# Substitutions in a nanobody against a Collinsella plasmid stabilization protein

The target was a plasmid stabilization protein from Collinsella sp. An2, possibly a single domain of it, and the binder was a 113-residue nanobody. All structures and binding effects here were computed, and none was measured.

Target sequence: MPCVWKRRVPSCIAPLQLRKPILRRAVSCLPGMPSVRRASVMAANVYLTQTALRERDHILSYLAESVGNVSAAASVLDDLDRLIEVLEAFPLSYRVSEDEALAARELRVAPCGRYLVLYRVIGDDVYLEHMFHGSQDYARLV

Starting nanobody: DVQLVESGGGLVQPGGSLRLSCAASESIFRFGVMAWYRQGPGEQRELVAVILTPDVIRYADSVKGRFTISRDNAKNMVYLLMSNLRPEDTAVYYCNRYSKDPWGQGTQVTVSS

Computed backbone of the complex, before any changes:
Amino acid sequence: MPCVWKRRVPSCIAPLQLRKPILRRAVSCLPGMPSVRRASVMAANVYLTQTALRERDHILSYLAESVGNVSAAASVLDDLDRLIEVLEAFPLSYRVSEDEALAARELRVAPCGRYLVLYRVIGDDVYLEHMFHGSQDYARLV
Amino acid sequence: DVQLVESGGGLVQPGGSLRLSCAASESIFRFGVMAWYRQGPGEQRELVAVILTPDVIRYADSVKGRFTISRDNAKNMVYLLMSNLRPEDTAVYYCNRYSKDPWGQGTQVTVSS
């Protein structure tokens, strides 16, 4: 089974904490609450697999070390954080891959700056499974 | 509001060592991008070290081999161990979330005989 980390019970993902930003719950405790309570329940859990973490770190090391561009590496992390925020709110924002093999596995392809993230939605949870440069033939690599 | 508090600066002789600490008032790190900057007299703030992930760390050429950045995520702490200090390392040192507001007050490091 793939190693995944849930916010409450990490399994085999690196200790990088993925705190799911649930809409602030202070409002959900007030009597006669309006629609805000519903917003606090809408967020999906997003996890990165061990493979996705390794591929991310390879990208970061290449940019920061080989290219010598720390700013580009930091931007990749900002882009990834922004993608995760989108997927927490709207897990189905990106379509299933048009590649037949990836589609059969229900993998979706999301842009992340110059990179692509392959992810899958299982129940209420989102699993980021791969991260590749947009120019790679990533269908053959997964 | 998130606050960053730098500490551990002081006056030290050339060749000496200092360990700077950075405390965050609450978790400000989702993916581990934290950095140390310094600003010498009349100079612009410059990047000294950055920790992108526990395995991806980079240093300015002027401090490689002498400075070590590290972090303790459980304590919301980032550190800069400075060894073999030189007069040109004299500056106010700041920790930051890679050039994002807010900035702390910094901690002064003075390397002088």

Numbering runs sequentially along each chain, without an antibody scheme. The nanobody sat against a mostly helical surface. Its CDR2 covered the target's Leu60, Ala64, Val70, Ala73 and Leu77, while CDR1 reached Leu16, Asp81 and Ile84. From CDR3, Tyr98 lay over the target's Val70, Ser71 and Ala74, and Lys100 paired with Asp78. Every substitution was made in the nanobody, on the best design so far.

## Val56Ile

Val56, in CDR2, packed against the target's Leu60 and Ser61. Once Val56Ile was introduced, the predicted interaction stayed about the same. Isoleucine kept both contacts, so this pose apparently had room for another carbon. Valine was retained.

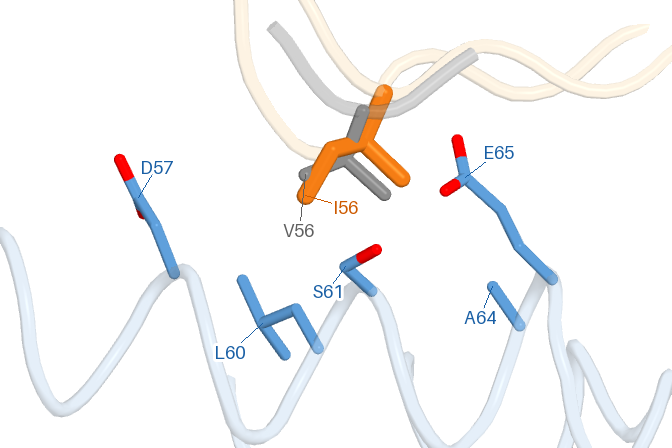
Val56Ile near the target's Leu60 and Ser61, with the old side chain gray, the new one orange and target residues blue. Here and below, any dashes link polar atoms that lie close in one sampled model; a bond that most other predictions lack is treated as absent in the text.

## Phe31Asp

Phe31, in CDR1, rested on the target's Leu16, Asp81 and Ile84. Taken alone, Phe31Asp was predicted to bind far less tightly, and it was dropped. No reliable pose emerged. Aspartate probably gave up hydrophobic packing while bringing a negative charge close to Asp81.

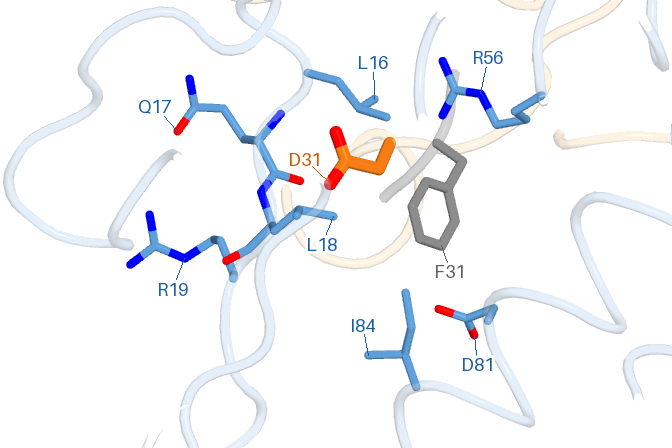
Phe31Asp overlaid on the earlier pose, near the target's Leu16, Asp81 and Ile84.

## Arg30Tyr

Arg30, also in CDR1, formed a salt bridge with the target's Asp81. Incorporating Arg30Tyr left the expected affinity about level, so arginine stayed. Tyrosine leaned on the target's Arg19 instead, suggesting that the bridge was either dispensable or offset by the new packing.

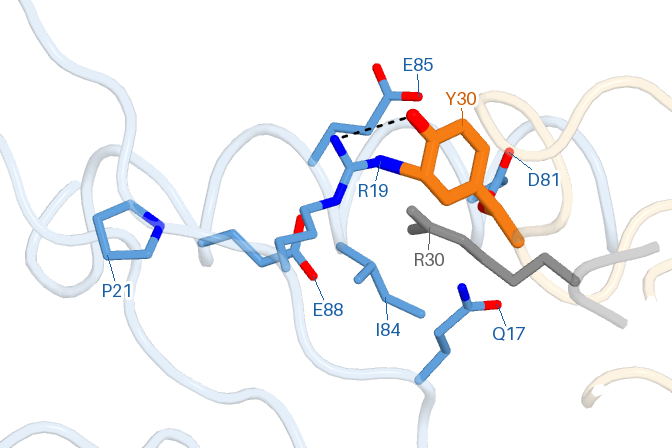
Arg30Tyr near the target's Arg19 and Asp81.

## Phe31Arg

Phe31 still lay against the target's Leu16, Asp81 and Ile84. Phe31Arg appeared to improve modelled binding and was carried forward. The pose shifted, and Arg31 paired with the target's Asp78, while the nanobody's Thr53 gained packing on Arg56. This came despite Arg30 and Lys100 losing their salt bridges and Arg30 approaching the target's like-charged Arg24. Together with the aspartate result, it suggests that this acidic patch prefers a positive partner.

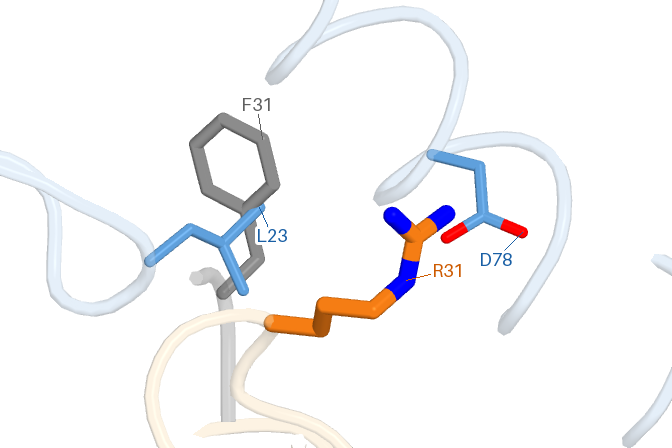
Phe31Arg near the target's Leu23 and Asp78, with the old binder overlaid on the new pose.

## Phe29Ser

Phe29, in CDR1, had no consistent contact with the target. Set against the best design so far, Phe29Ser was a stronger predicted binder and took its place. Serine hydrogen-bonded to the target's Asp81 as the pose moved again. Arg31 switched to Asp81 and packed on Ile84, Lys100 regained Asp78, and Arg30 left Arg24. The benefit may have come from this better arrangement of charges as much as from the serine's own bond.

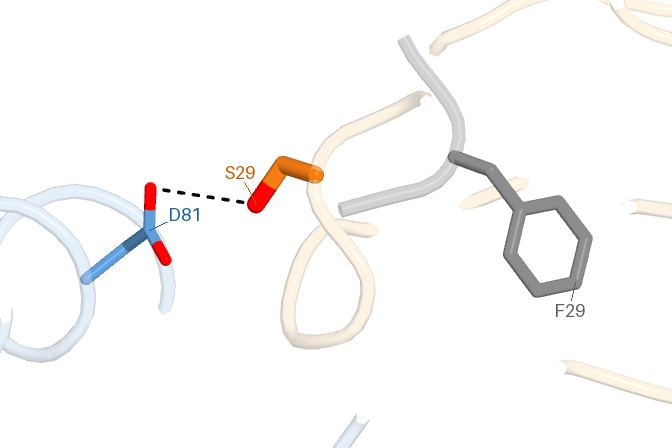
Phe29Ser beside the target's Asp81, with the old binder overlaid on the new pose.

## Gly32Thr

Gly32, in CDR1, likewise made no lasting contact. With Gly32Thr introduced, the computed interaction strengthened, and the substitution was kept. Threonine did not engage the target either, but Leu52 gained packing on the target's Ala74 and Thr53 on Leu77, while Lys100 lost its bridge. Replacing a flexible glycine may have steadied CDR1 and helped seat the neighboring CDR2.

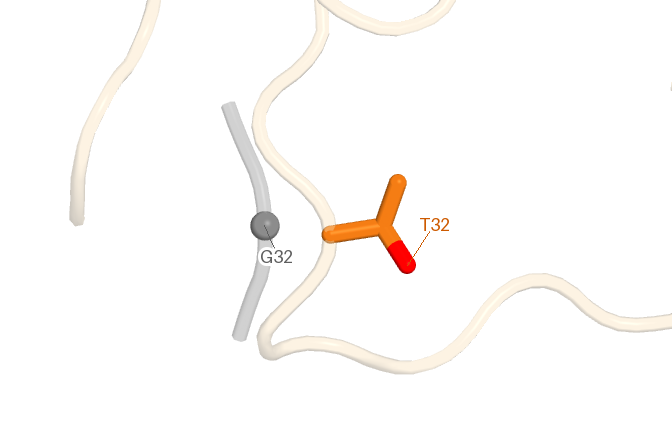
Gly32Thr, with no target residue close enough to be drawn.

## Tyr98Gln

Tyr98, in CDR3, covered the target's Val70, Ser71 and Ala74. On its own, Tyr98Gln was predicted to bind less tightly and was set aside. Glutamine reached only Ala74, and the shifted pose cost Thr53 its packing on the target's Asp57, although the Lys100 bridge returned. A broad aromatic ring probably covers these small side chains better than a narrow, polar one can.

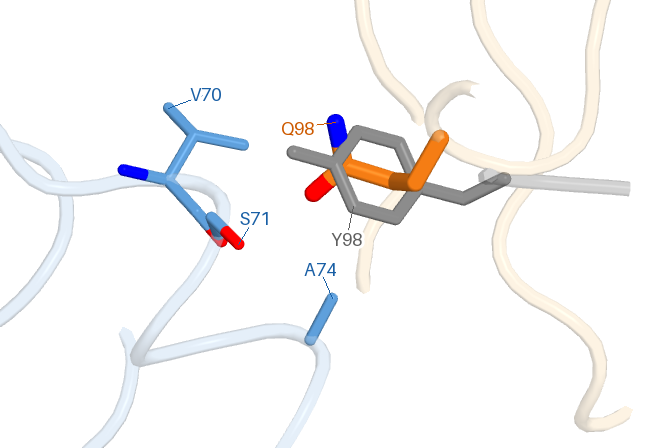
Tyr98Gln against the target's Val70, Ser71 and Ala74.

## Val50Pro

Val50, at the start of CDR2, touched the target's Val70. Incorporating Val50Pro sharply reduced predicted affinity, so valine stayed. The complex could not be modelled with confidence. Proline lacks a backbone NH and may have distorted the strand that supports CDR2.

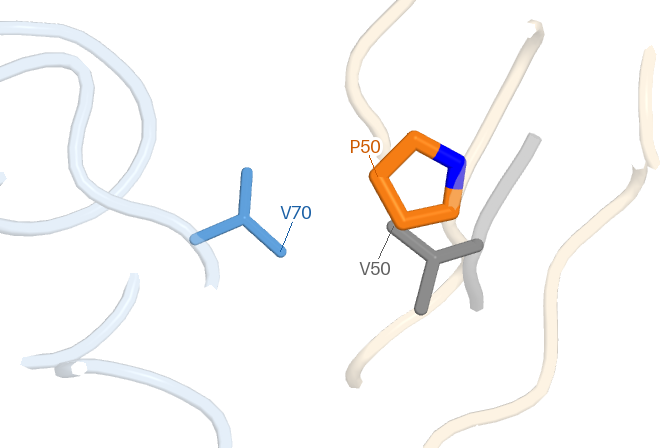
Val50Pro beside the target's Val70.

## Lys100Pro

Lys100, in CDR3, by now only grazed the target's Asp78. Lys100Pro appeared to impair computed binding severely and was discarded. Proline made no persistent contact. Losing so faint an interaction hardly explains the result, and a constrained CDR3 backbone is a plausible cause.

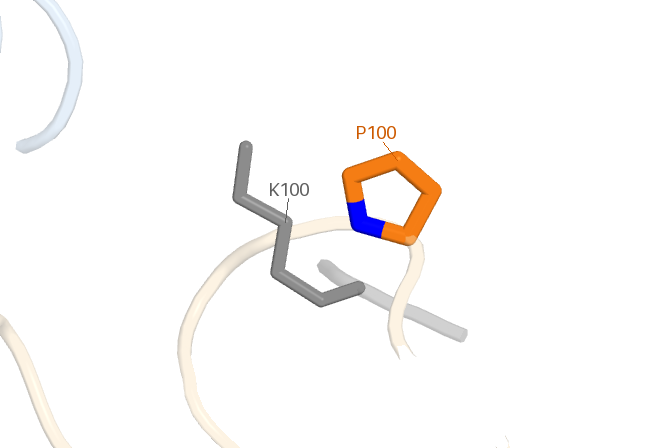
Lys100Pro with the old binder overlaid on the new pose and no target residue close enough to be drawn.

## Asp55Glu

Asp55, in CDR2, sat near the target's Asp57, another negative charge. Compared with the best design so far, Asp55Glu was a roughly equivalent predicted binder and was not adopted. Glutamate just brushed Asp57. It kept the same charge, so this comparison says little about the cost of the repulsion.

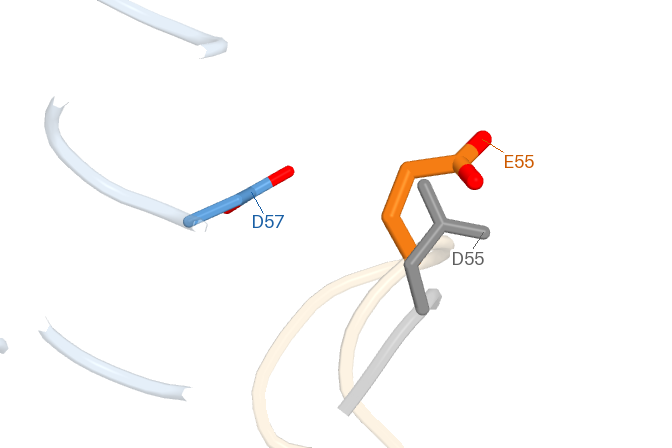
Asp55Glu near the target's Asp57.

## Leu52Met

Leu52, in CDR2, packed on the target's Ala73, Ala74 and Leu77. Once Leu52Met was introduced, the modelled interaction weakened greatly, and leucine was retained. Methionine lay against Ala64 instead. Packing was also lost between Thr53 and the target's Leu77, Arg58 and Glu65, and Tyr98 and Ala74, though Ser29 re-formed a hydrogen bond to Asp81. Leucine's branched shape seems to matter here beyond its hydrophobicity.

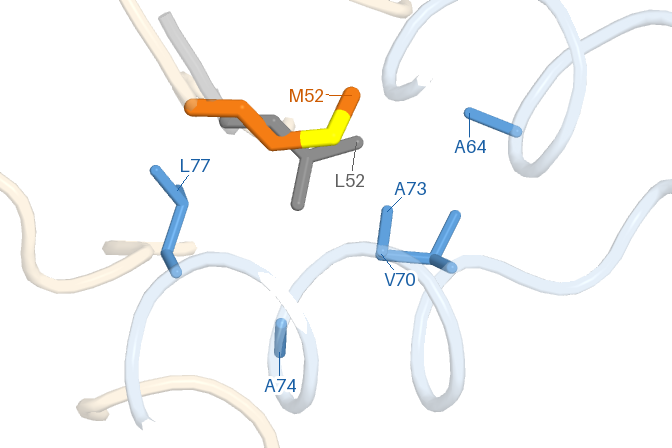
Leu52Met among the target's Ala64, Ala73, Ala74 and Leu77.

## Thr53Leu

Thr53, in CDR2, touched the target's Arg56, Asp57 and Leu77 and hydrogen-bonded to Asp57. Taken alone, Thr53Leu was expected to bind much less tightly, and it went no further. It yielded no dependable pose. Leucine removes the hydroxyl and adds bulk beside charged residues, and either could have been responsible.

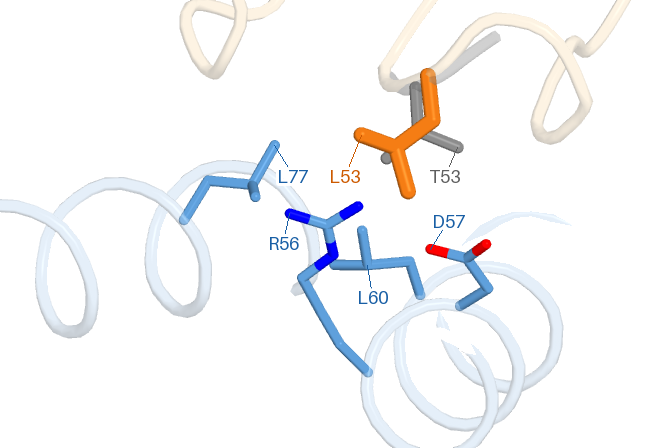
Thr53Leu near the target's Arg56, Asp57 and Leu77.

## Val56Arg

Val56 now rested on the target's Asp57 and Leu60. Incorporating Val56Arg cut predicted affinity steeply, so valine remained. No convincing pose was found. Despite the acidic residues nearby, arginine was probably too long and too polar for the spot against Leu60.

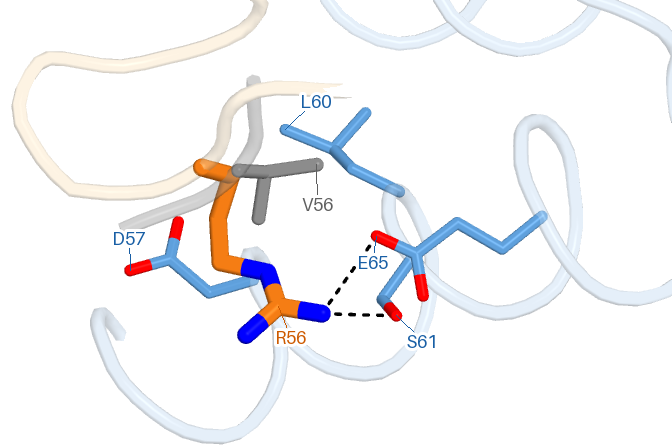
Val56Arg near the target's Asp57, Leu60, Ser61 and Glu65.

## Arg58Ala

Arg58, in CDR2, packed on the target's Ala64 and Glu65 and hydrogen-bonded to the Ala64 backbone. Arg58Ala appeared to improve predicted binding and became the best design so far. Alanine made only light contact with Ala64 and Val70, but the framework residue Leu47 now reached the target's Val70, and Val56 regained Ser61. Removing the long side chain may have let its neighbors settle closer, outweighing the lost bond.

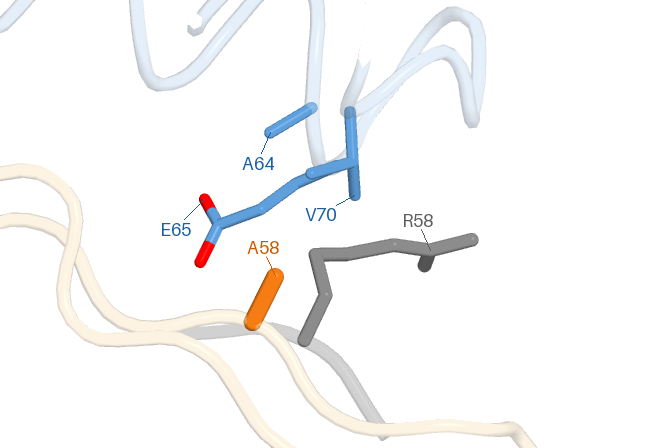
Arg58Ala near the target's Ala64, Glu65 and Val70.

## Val56Ile alongside Ala58

Val56 at this stage packed on the target's Asp57, Leu60 and Ser61. Set against the best design so far, Val56Ile was a far weaker predicted binder and was dropped. Isoleucine missed Ser61, the pose shifted, and Thr53 lost its hydrogen bond and its packing on the target's Arg56 and Asp57. The same substitution had been neutral in the starting design, so the intervening changes had probably left less room here.

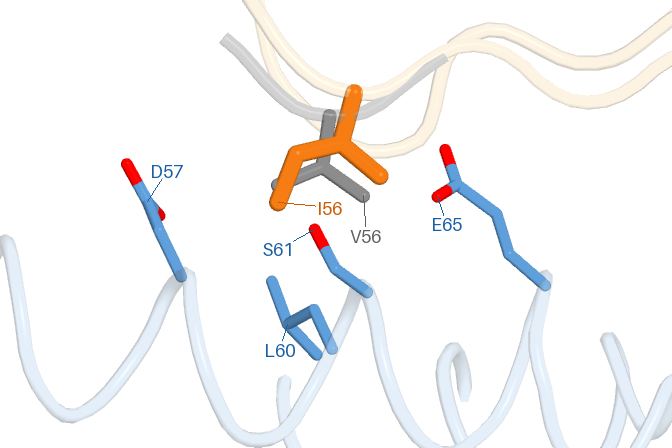
Val56Ile in the Ala58 design, near the target's Asp57, Leu60 and Ser61.

## Leu52Tyr

Leu52 still sat on the target's Ala73, Ala74 and Leu77. With Leu52Tyr introduced, the predicted interaction became much weaker, so leucine stayed. The model gave no trustworthy pose. As with methionine, a poor match in shape is likely, here from a large, rigid ring.

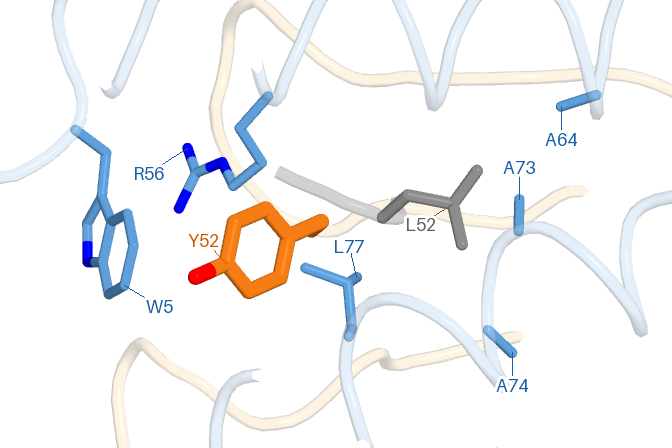
Leu52Tyr overlaid on the earlier pose, near the target's Ala73, Ala74 and Leu77.

## Arg30Trp

Arg30 no longer had a stable contact with the target. By itself, Arg30Trp was predicted to bind less tightly and was not kept. Tryptophan found no regular partner either, so the contacts do not explain the decline.

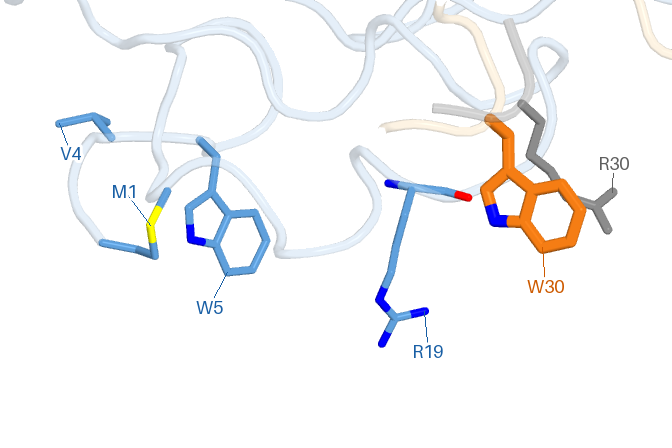
Arg30Trp near the target's Met1, Val4, Trp5 and Arg19.

## What the predictions favor for this target

The best design overall carried Phe29Ser/Phe31Arg/Gly32Thr/Arg58Ala. It had a confidently modelled interface and was predicted to bind far better than the start.

Final nanobody: DVQLVESGGGLVQPGGSLRLSCAASESISRRTVMAWYRQGPGEQRELVAVILTPDVIAYADSVKGRFTISRDNAKNMVYLLMSNLRPEDTAVYYCNRYSKDPWGQGTQVTVSS

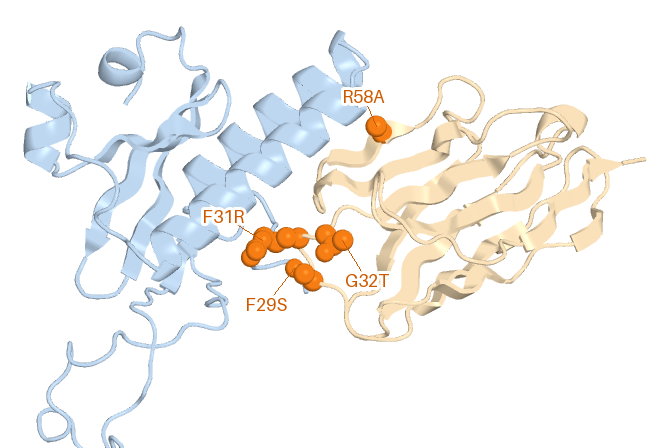
The final complex, with the target pale blue, the binder pale orange and the side chains that differ from the start as orange spheres.

The predictions favor close-fitting aliphatic side chains over the target's helices: Leu47 and Val50 on Val70, Leu52 on Ala73, Ala74 and Leu77, and Val56 on Asp57, Leu60 and Ser61. They also favor a small hydroxyl-bearing residue at nanobody position 53 to bond with the target's Asp57. At position 98 they favor an aromatic ring, and tyrosine there ended up hydrogen-bonded to the target's Ser71 backbone as well.

Position 31 suits a positive side chain, with arginine finally pairing with the target's Asp81 and packing on Trp5. Ser29, Thr32 and Ala58 made little or no lasting contact and probably helped by letting other residues seat well.

The predictions argue against aspartate at nanobody position 31, tryptophan at 30, glutamine at 98, proline at 50 or 100, and longer or bulkier side chains at 52, 53 and, once the interface has settled, 56.